# Minibinder edits against a ferritin family protein

The target is a ferritin family protein from a Gammaproteobacteria bacterium.

Target sequence: MIKPESIEDLETFLALAYLLEIESSDRYSELADNMKVHNDPEVEKLFRKLSEYSGKHASEIIEHAEGMVLPNVASWDFEWQSPEGPETTAFDFIEYQITPERVLELALHNEIRGHEFYANIAKKSPSPEIRKLAAEFSDEESEHVKLLEQWIAEMAQNKASTRDDLDPPNMPE

Starting binder sequence: SLSELIEFLKKIKKPVKRFIDKLLRKIRAAEDPNSEETKINKAELEFAKEIYAILENVLMPLEFEEYFRKKRQ

Predicted starting complex, target first:
Amino acid sequence: MIKPESIEDLETFLALAYLLEIESSDRYSELADNMKVHNDPEVEKLFRKLSEYSGKHASEIIEHAEGMVLPNVASWDFEWQSPEGPETTAFDFIEYQITPERVLELALHNEIRGHEFYANIAKKSPSPEIRKLAAEFSDEESEHVKLLEQWIAEMAQNKASTRDDLDPPNMPE
Amino acid sequence: SLSELIEFLKKIKKPVKRFIDKLLRKIRAAEDPNSEETKINKAELEFAKEIYAILENVLMPLEFEEYFRKKRQ
């Protein structure tokens, strides 16, 4: 089990971070495909964007790893602070009951886990270089957490006032 | 081509990950962690994890090579 405080070399950090970002990108792409099938284009676009953000983080990690040989690791070798949330394949068995609200909550849980990964390494790694880089990714992941929290809050508000939202808003310019 | 090999391996990786996720869910939901079904699920999980790790370890250097090839163009 790899602990945040035991990550002393850049190669191990980059390998774990890459796996995290690729898994997130793939997961968001699958969630977007499901939202397309369920005809929810706004949530589909959100997940396409989150998939792109994770893909960009993966590309940044590749840039940092140029010329390196990364170790063989797996995401389950790391000591996560929070348990794994509901799996993306869970909705394959209950997809007729999947709502945009549930999918957003799954995404929020995954983003919180990603944020915790970087935040704990930023706090505990003995390497100043790794702490600095992890802190930068942690800040970006916290923005994704806030974005998803806003979407969840807005969806709850819209559900509570659906009729009034369909009527004209008085929007300041 | 390198791109075709990467896409093929990604297509194999997806169902392996889905199977791992399914097994984790079954194990976590089990009322008796020592049941015969749970023991089988745990053994299958360990095998599936090994396959997934092999796929990831093969994919990572290929994806890195593809990235730098495209950047040099």

All structures and effects on binding described here come from computational prediction, not laboratory tests.

## Design 1: R25P, E63K, F68L

With R25P, E63K and F68L present, the binder's hold on the target is predicted to loosen sharply. No reliable bound arrangement emerges. In the starting binder, Arg25 rests against target Ala90, Glu63 grazes target Tyr18, and Phe68 lies against target Ile62 and Glu66. Proline may disrupt helix 1, while the other edits reverse a charge and remove a ring in helix 2. Their effects cannot be separated.

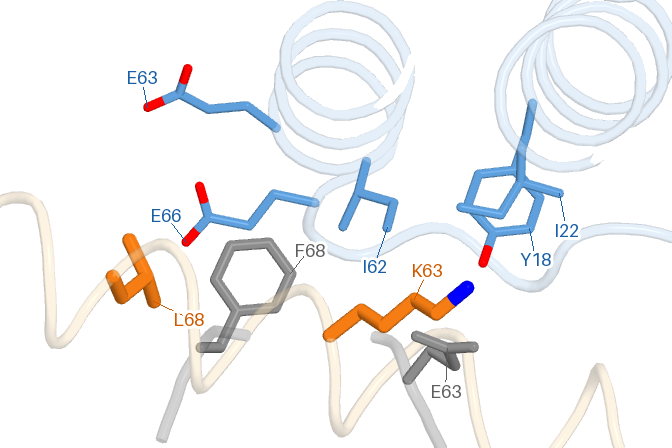
E63K and F68L with target Tyr18, Ile62 and Glu66, showing old side chains in gray, new ones in orange and target residues in blue. The close-ups each come from a single predicted structure, whose polar contacts are dashed; the text goes by what most predictions agree on, which may be fewer bonds.

## Design 2: K17H, I20A, E56M

Under the K17H, I20A and E56M variant, predicted interaction with the target is essentially unaffected. Binder Lys17 sits near the similarly charged target Arg27, whereas His17 hydrogen-bonds to target Glu23 and Glu30. Ala20 meets target Trp80 in place of Trp76. Met56 keeps target Leu19, adds Ile22 and removes a negative charge near Glu23. The binder repositions without a net gain, so the starting design remains the running best.

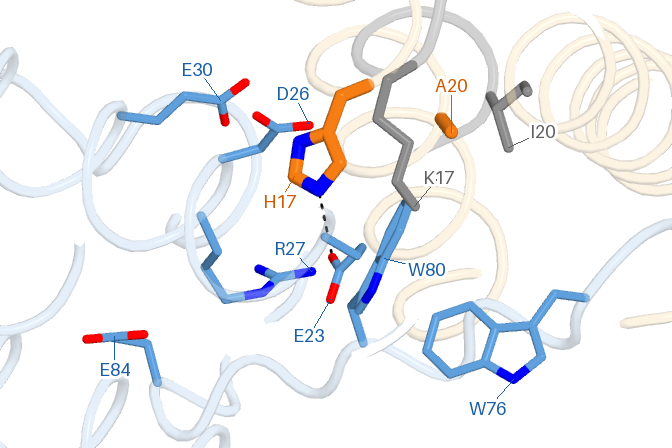
K17H and I20A with target Glu23, Arg27, Glu30, Trp76 and Trp80.

## Design 3: K17R

The binder with K17R is a stronger predicted hit than the running best. On helix 1, Arg17 stays near target Arg27 but also forms a salt bridge with target Glu23, plausibly helped by its longer reach and broad charged tip. Binder Asn57 gains a hydrogen bond to the backbone of target Val73, while binder Arg18 loses its bridge to target Glu30. K17R is carried forward.

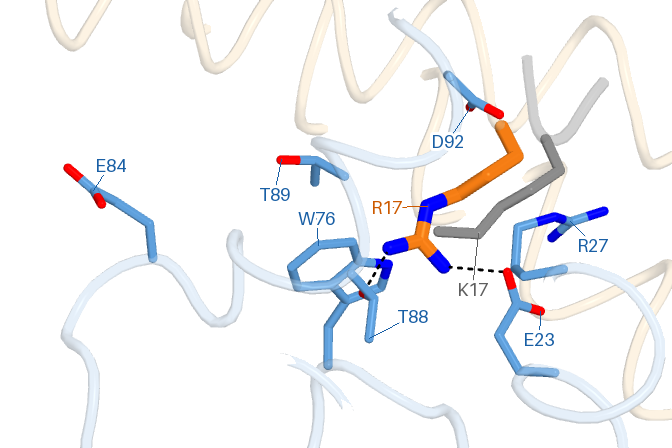
K17R with target Glu23, Arg27 and Trp76.

## Design 4: E63P

Applied to this binder, E63P is predicted to be strongly detrimental to binding. Binder Glu63 hydrogen-bonds to target Tyr18; proline only brushes that residue and target Ile62, and the binder shifts. Proline also lacks the backbone hydrogen a helix needs, so distortion of helix 2 may matter as much as the lost bond.

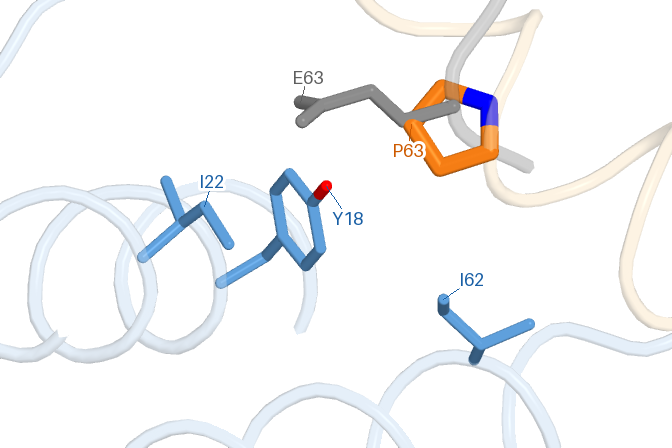
E63P with target Tyr18, Ile22 and Ile62.

## Design 5: R18L, I20T, R28K

With R18L, I20T and R28K in place, the binder's predicted grip stays about the same. Binder position 18 has no persistent partner before or after. Thr20 keeps only a trace of the contact with target Trp76, and Lys28 loses arginine's faint contacts with target Glu84, Glu87 and Thr89. Binder Arg17 gains a bridge to target Glu30, which may offset these small losses. The edits are not kept.

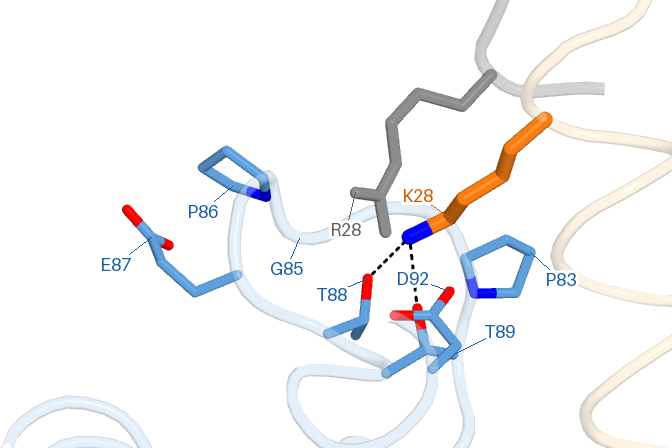
R28K with target Glu87, Thr89 and neighbouring residues.

## Design 6: D21E

Under the D21E variant, interaction with the target is expected to be largely unchanged. Binder Asp21 lies against target Asp92, pairing two negative charges. The longer glutamate instead forms a salt bridge with target Arg27. That looks favourable, and the contacts do not explain the absence of a gain. Asp21 stays.

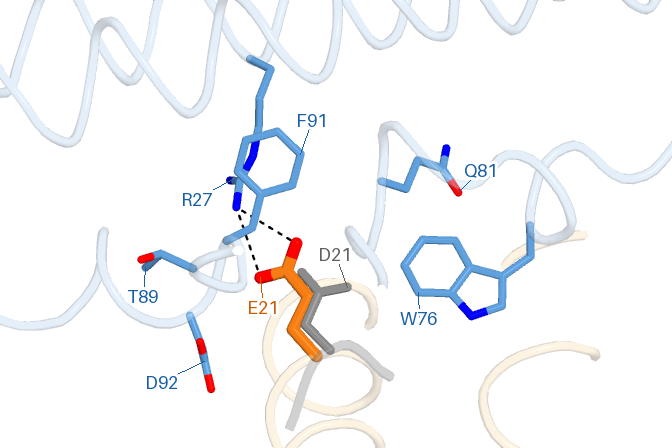
D21E with target Arg27 and Asp92.

## Design 7: K14R

The binder with K14R is predicted to be comparable to the running best. Both lysine and arginine lie against target Glu30 and form a salt bridge with it, so either positive side chain appears to serve this part of helix 1. The running best keeps Lys14.

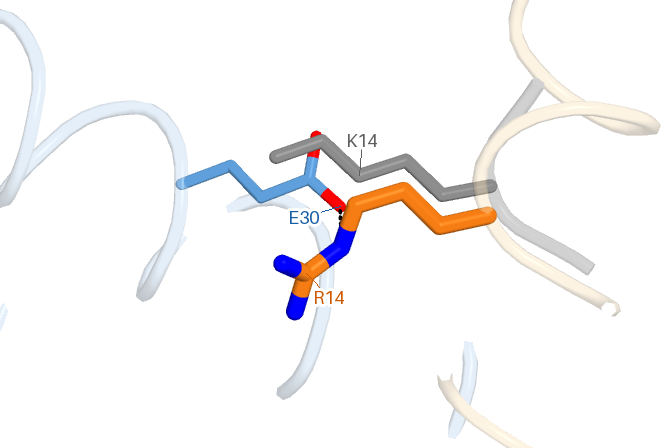
K14R with target Glu30.

## Design 8: R18W, N57F, Y67L

Applied together, R18W, N57F and Y67L are predicted to be severely detrimental to binding. The binder finds no dependable placement. Arg18 has no lasting partner to lose, but phenylalanine cannot reproduce Asn57's hydrogen bond to the backbone of target Val73. Leucine lacks the ring and hydroxyl that Tyr67 presents to target Ser59, Ile62 and Glu63. This design alone cannot apportion the damage.

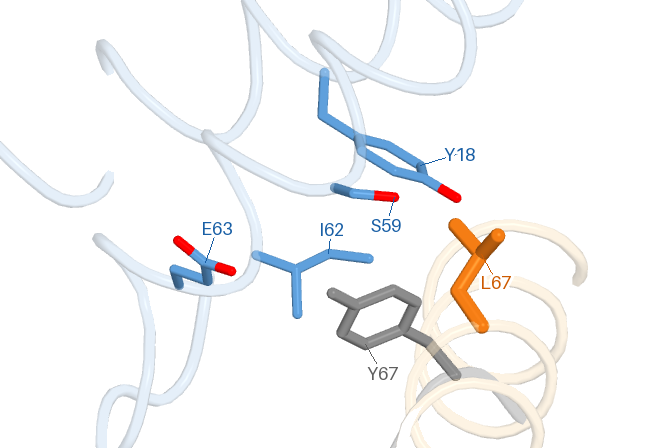
Y67L with target Tyr18, Ser59, Ile62 and Glu63.

## Design 9: Y67L

With only Y67L present, the binder's hold is predicted to weaken greatly. Binder Tyr67 spans Ser59, Ile62 and Glu63 on a target helix and hydrogen-bonds to that glutamate. Leucine retains only Ile62, and the binder moves. Tyrosine's combination of a broad ring and a polar tip probably anchors helix 2. This edit could by itself account for much of the previous design's loss.

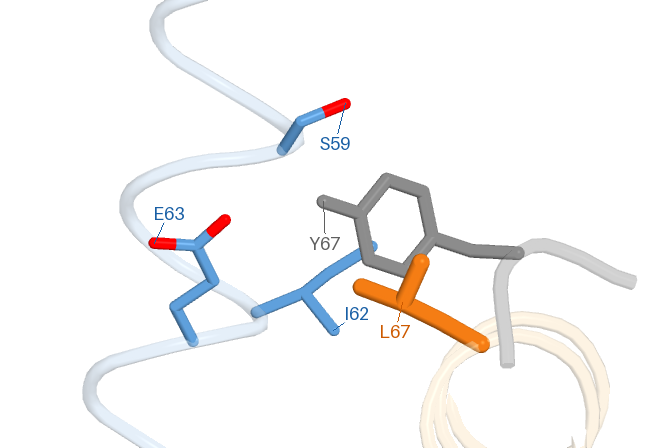
Y67L with target Ser59, Ile62 and Glu63.

## Design 10: K14S, R17K, F64L

Under the K14S, R17K and F64L variant, predicted interaction with the target is disfavoured. Binder Ser14 replaces the salt bridge to target Glu30 with a hydrogen bond. Leu64 keeps target Tyr18, Ile62 and Leu70 but loses Ala65. Lys17 preserves the bridge to target Glu23 here, so that bridge is not unique to arginine. Several modest losses may add up.

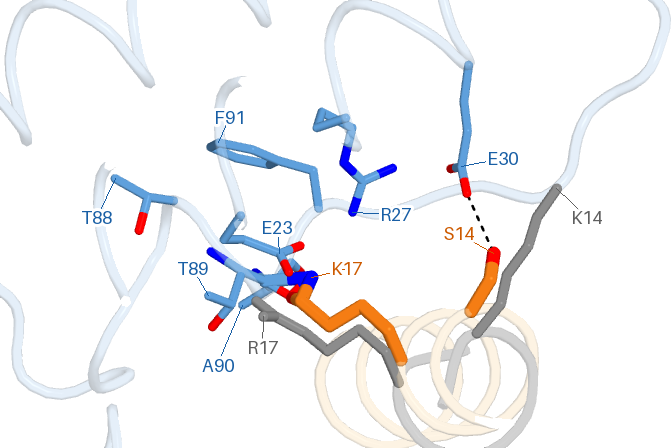
R17K and K14S with target Glu23, Arg27 and Glu30.

## Design 11: R17K, I20L, D21Y

The binder with R17K, I20L and D21Y is expected to be on a par with the running best. Lys17 again bridges to target Glu23, and Leu20 maintains contact with target Trp76. Tyr21 leaves the repulsive pairing with target Asp92 and settles against target Trp76, Thr88 and Phe91. This added packing may compensate for giving up arginine. None of the edits is kept.

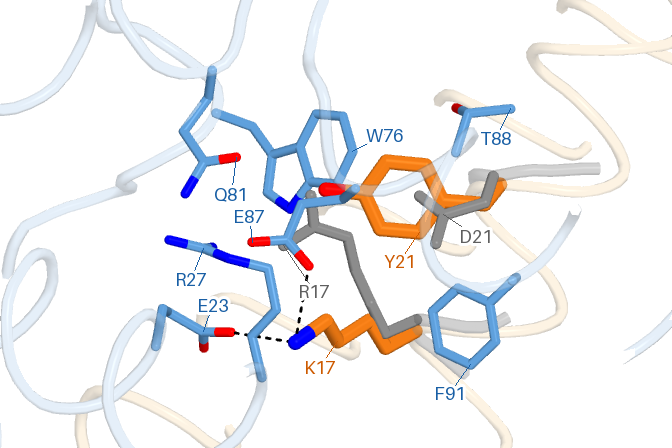
R17K and D21Y with target Glu23, Trp76, Thr88 and Phe91.

## Design 12: I20V, N57S, F68Y

Applied to this binder, I20V, N57S and F68Y are predicted to be neutral overall. The shorter Val20 loses target Trp76, and Ser57 keeps target Asn72 but not the bond to Val73. Tyr68 preserves the ring's contacts with target Ile62 and Glu66 and adds hydrogen bonds to their backbone. Gains and losses may cancel, and the running best is unchanged.

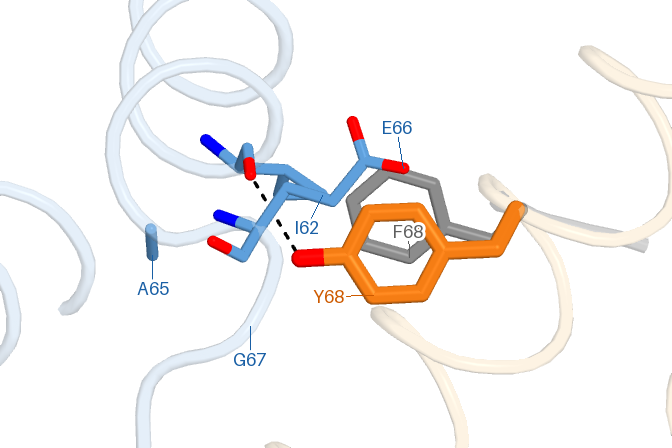
F68Y with target Ile62, Ala65, Glu66 and Gly67.

## Design 13: R17H, N57G, K71Y

With R17H, N57G and K71Y present, the binder's hold is predicted to loosen. His17 only skims target Glu23, Gly57 loses the bond to target Val73, and Tyr71 gives up the salt bridge to target Glu63. Binder Arg18 and Arg72 form bridges to target Glu30 and Glu66, respectively, but these apparently fall short of compensating. Glycine may also destabilise helix 2.

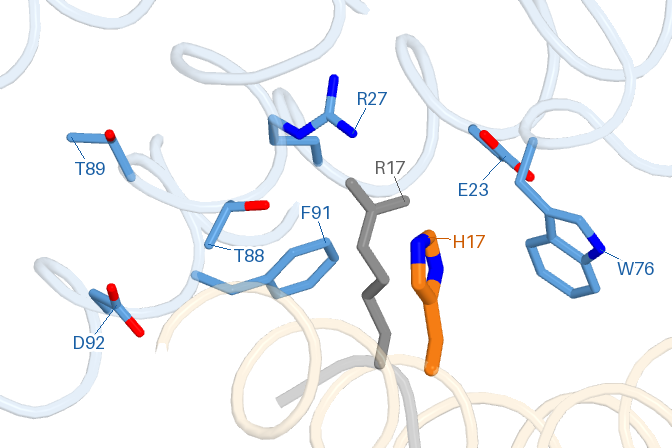
R17H with target Glu23, Arg27 and Trp76.

## Design 14: R17I

Under the R17I variant, interaction with the target is computed to be less favourable. Isoleucine cannot bridge to target Glu23 and makes only glancing contact with target Glu30. The binder shifts, and its Ile20 leaves target Trp76. Removing the positive charge near target Arg27 does not rescue it, suggesting that arginine's attraction to Glu23 outweighs that repulsion.

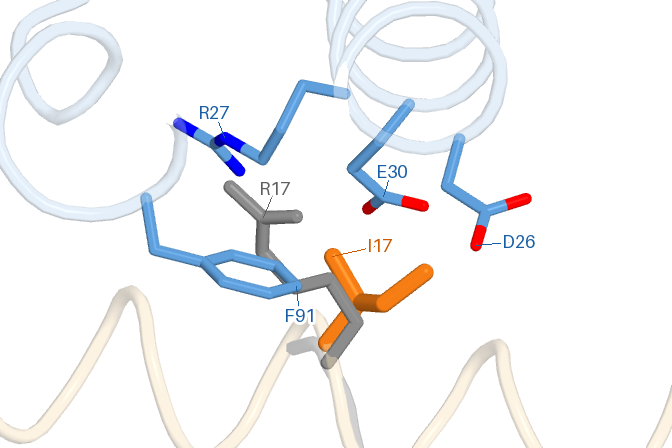
R17I with target Asp26, Arg27 and Glu30, with the old binder overlaid on the new pose.

## Design 15: D21N, R25L, K71H

The binder with D21N, R25L and K71H is a comparable predicted hit to the running best. Asn21 trades target Asp92 for Thr89, which Leu25 also brushes where arginine has no regular partner. His71 loses the bridge to target Glu63, while binder Arg72 gains one to target Glu66. The Lys71 bridge thus seems replaceable in this setting. The edits are set aside.

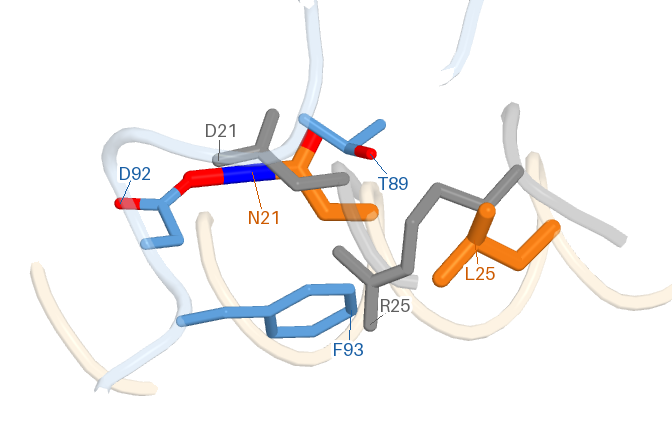
D21N and R25L with target Thr89, Asp92 and Phe93.

## Design 16: F64V

Applied to this binder, F64V is predicted to be roughly neutral for binding. Binder Phe64 touches target Tyr18, Ile62, Ala65 and Leu70, while valine reaches only Ile62. The contacts do not explain why so much lost packing costs so little. The result cautions against blaming F64L alone for Design 10. Phe64 is retained.

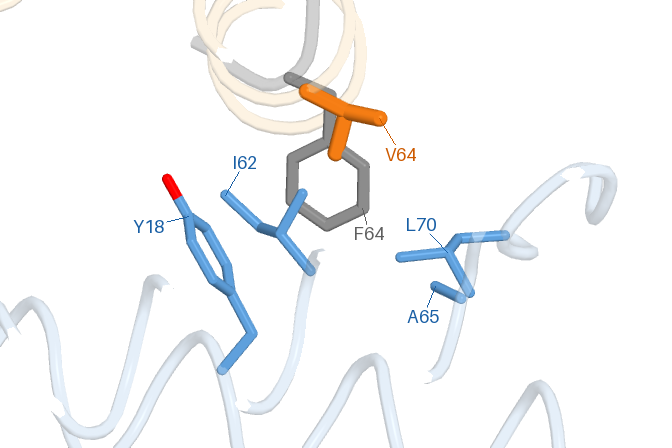
F64V with target Tyr18, Ile62, Ala65 and Leu70.

## Design 17: K14R, R18H, F68W

With K14R, R18H and F68W present, the binder's hold is predicted to tighten. Arg14 still lies against target Glu30, though without the salt bridge, and His18 adds a hydrogen bond to that glutamate. The larger ring of Trp68 keeps target Ile62 and Glu66 and extends onto target Glu63. Since K14R alone is neutral, the gain probably involves His18, Trp68 or the combination. All three edits join K17R in the running best.

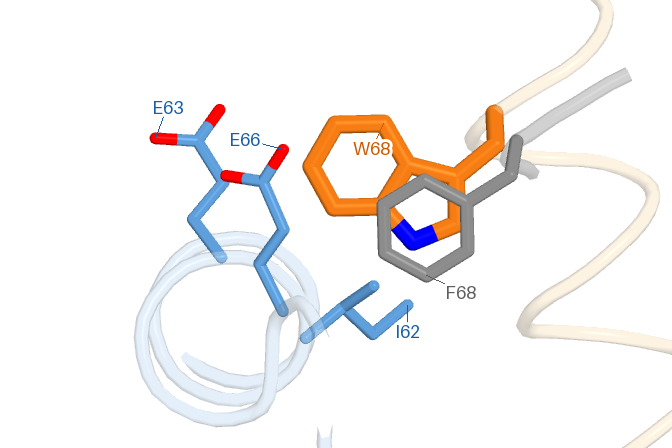
F68W with target Ile62, Glu63 and Glu66.

## Design 18: R14Q, M60D, F64R

Under the R14Q, M60D and F64R variant, predicted interaction with the target is disfavoured. Gln14 keeps target Glu30 and hydrogen-bonds to it. Binder Met60 covers target Ala15, Tyr18, Leu19 and Leu70, but aspartate retains only Tyr18. Arg64 keeps target Ile62 and Leu70 while losing Tyr18. Placing charges on this largely nonpolar patch is a likely cause, though neither edit is isolated.

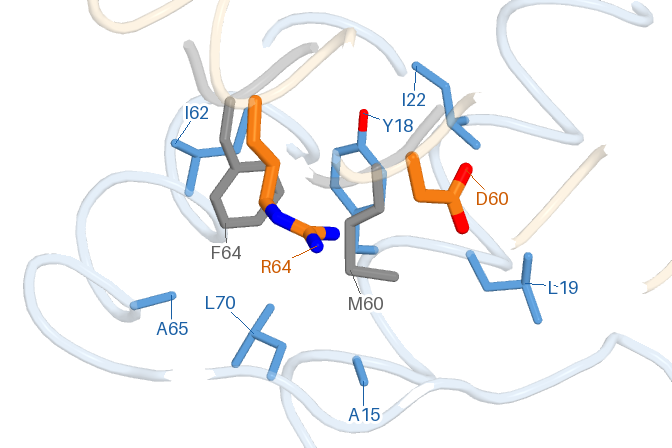
F64R and M60D with target Ala15, Tyr18, Leu19, Ile62 and Leu70.

## The final binder

The best overall is Design 17, carrying K14R, K17R, R18H and F68W. It is predicted to bind better than the starting design, with a confidently modelled interface.

Final binder sequence: SLSELIEFLKKIKRPVRHFIDKLLRKIRAAEDPNSEETKINKAELEFAKEIYAILENVLMPLEFEEYWRKKRQ

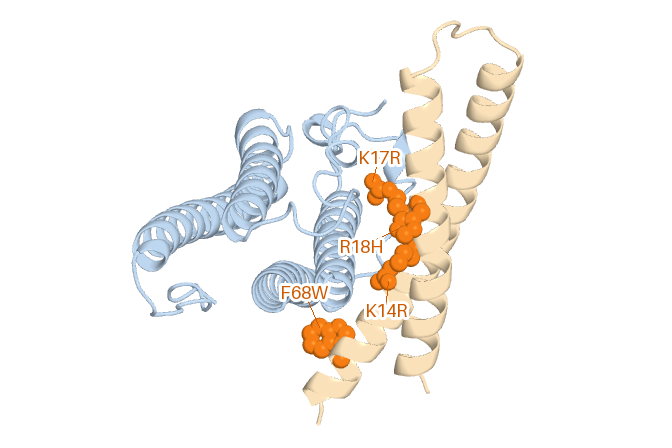
The final complex, with the target in pale blue, the binder in pale orange and side chains that differ from the start as orange spheres.

## What this target wants from a binder

On binder helix 2, the predictions favour tyrosine at 67, covering target Ser59 and Ile62 and hydrogen-bonding to target Glu63, with a large aromatic beside it at 68. They lean toward nonpolar side chains at 60 and 64 over the patch around target Tyr18 and Leu70, although 64 tolerates valine. Binder Glu63 and Tyr52 supply hydrogen bonds to target Tyr18 and Glu23, respectively, though Tyr52 is never varied.

On helix 1, the predictions favour arginine at 17 facing target Glu23, and positive or hydrogen-bonding side chains at 14 and 18 facing target Glu30. Binder Lys10 and Lys13, also never varied, pair with target Asp26. Positions 20 and 21 accept several substitutions.

The predictions argue against proline within the binding helices, leucine at 67, isoleucine at 17, and charges introduced together at 60 and 64.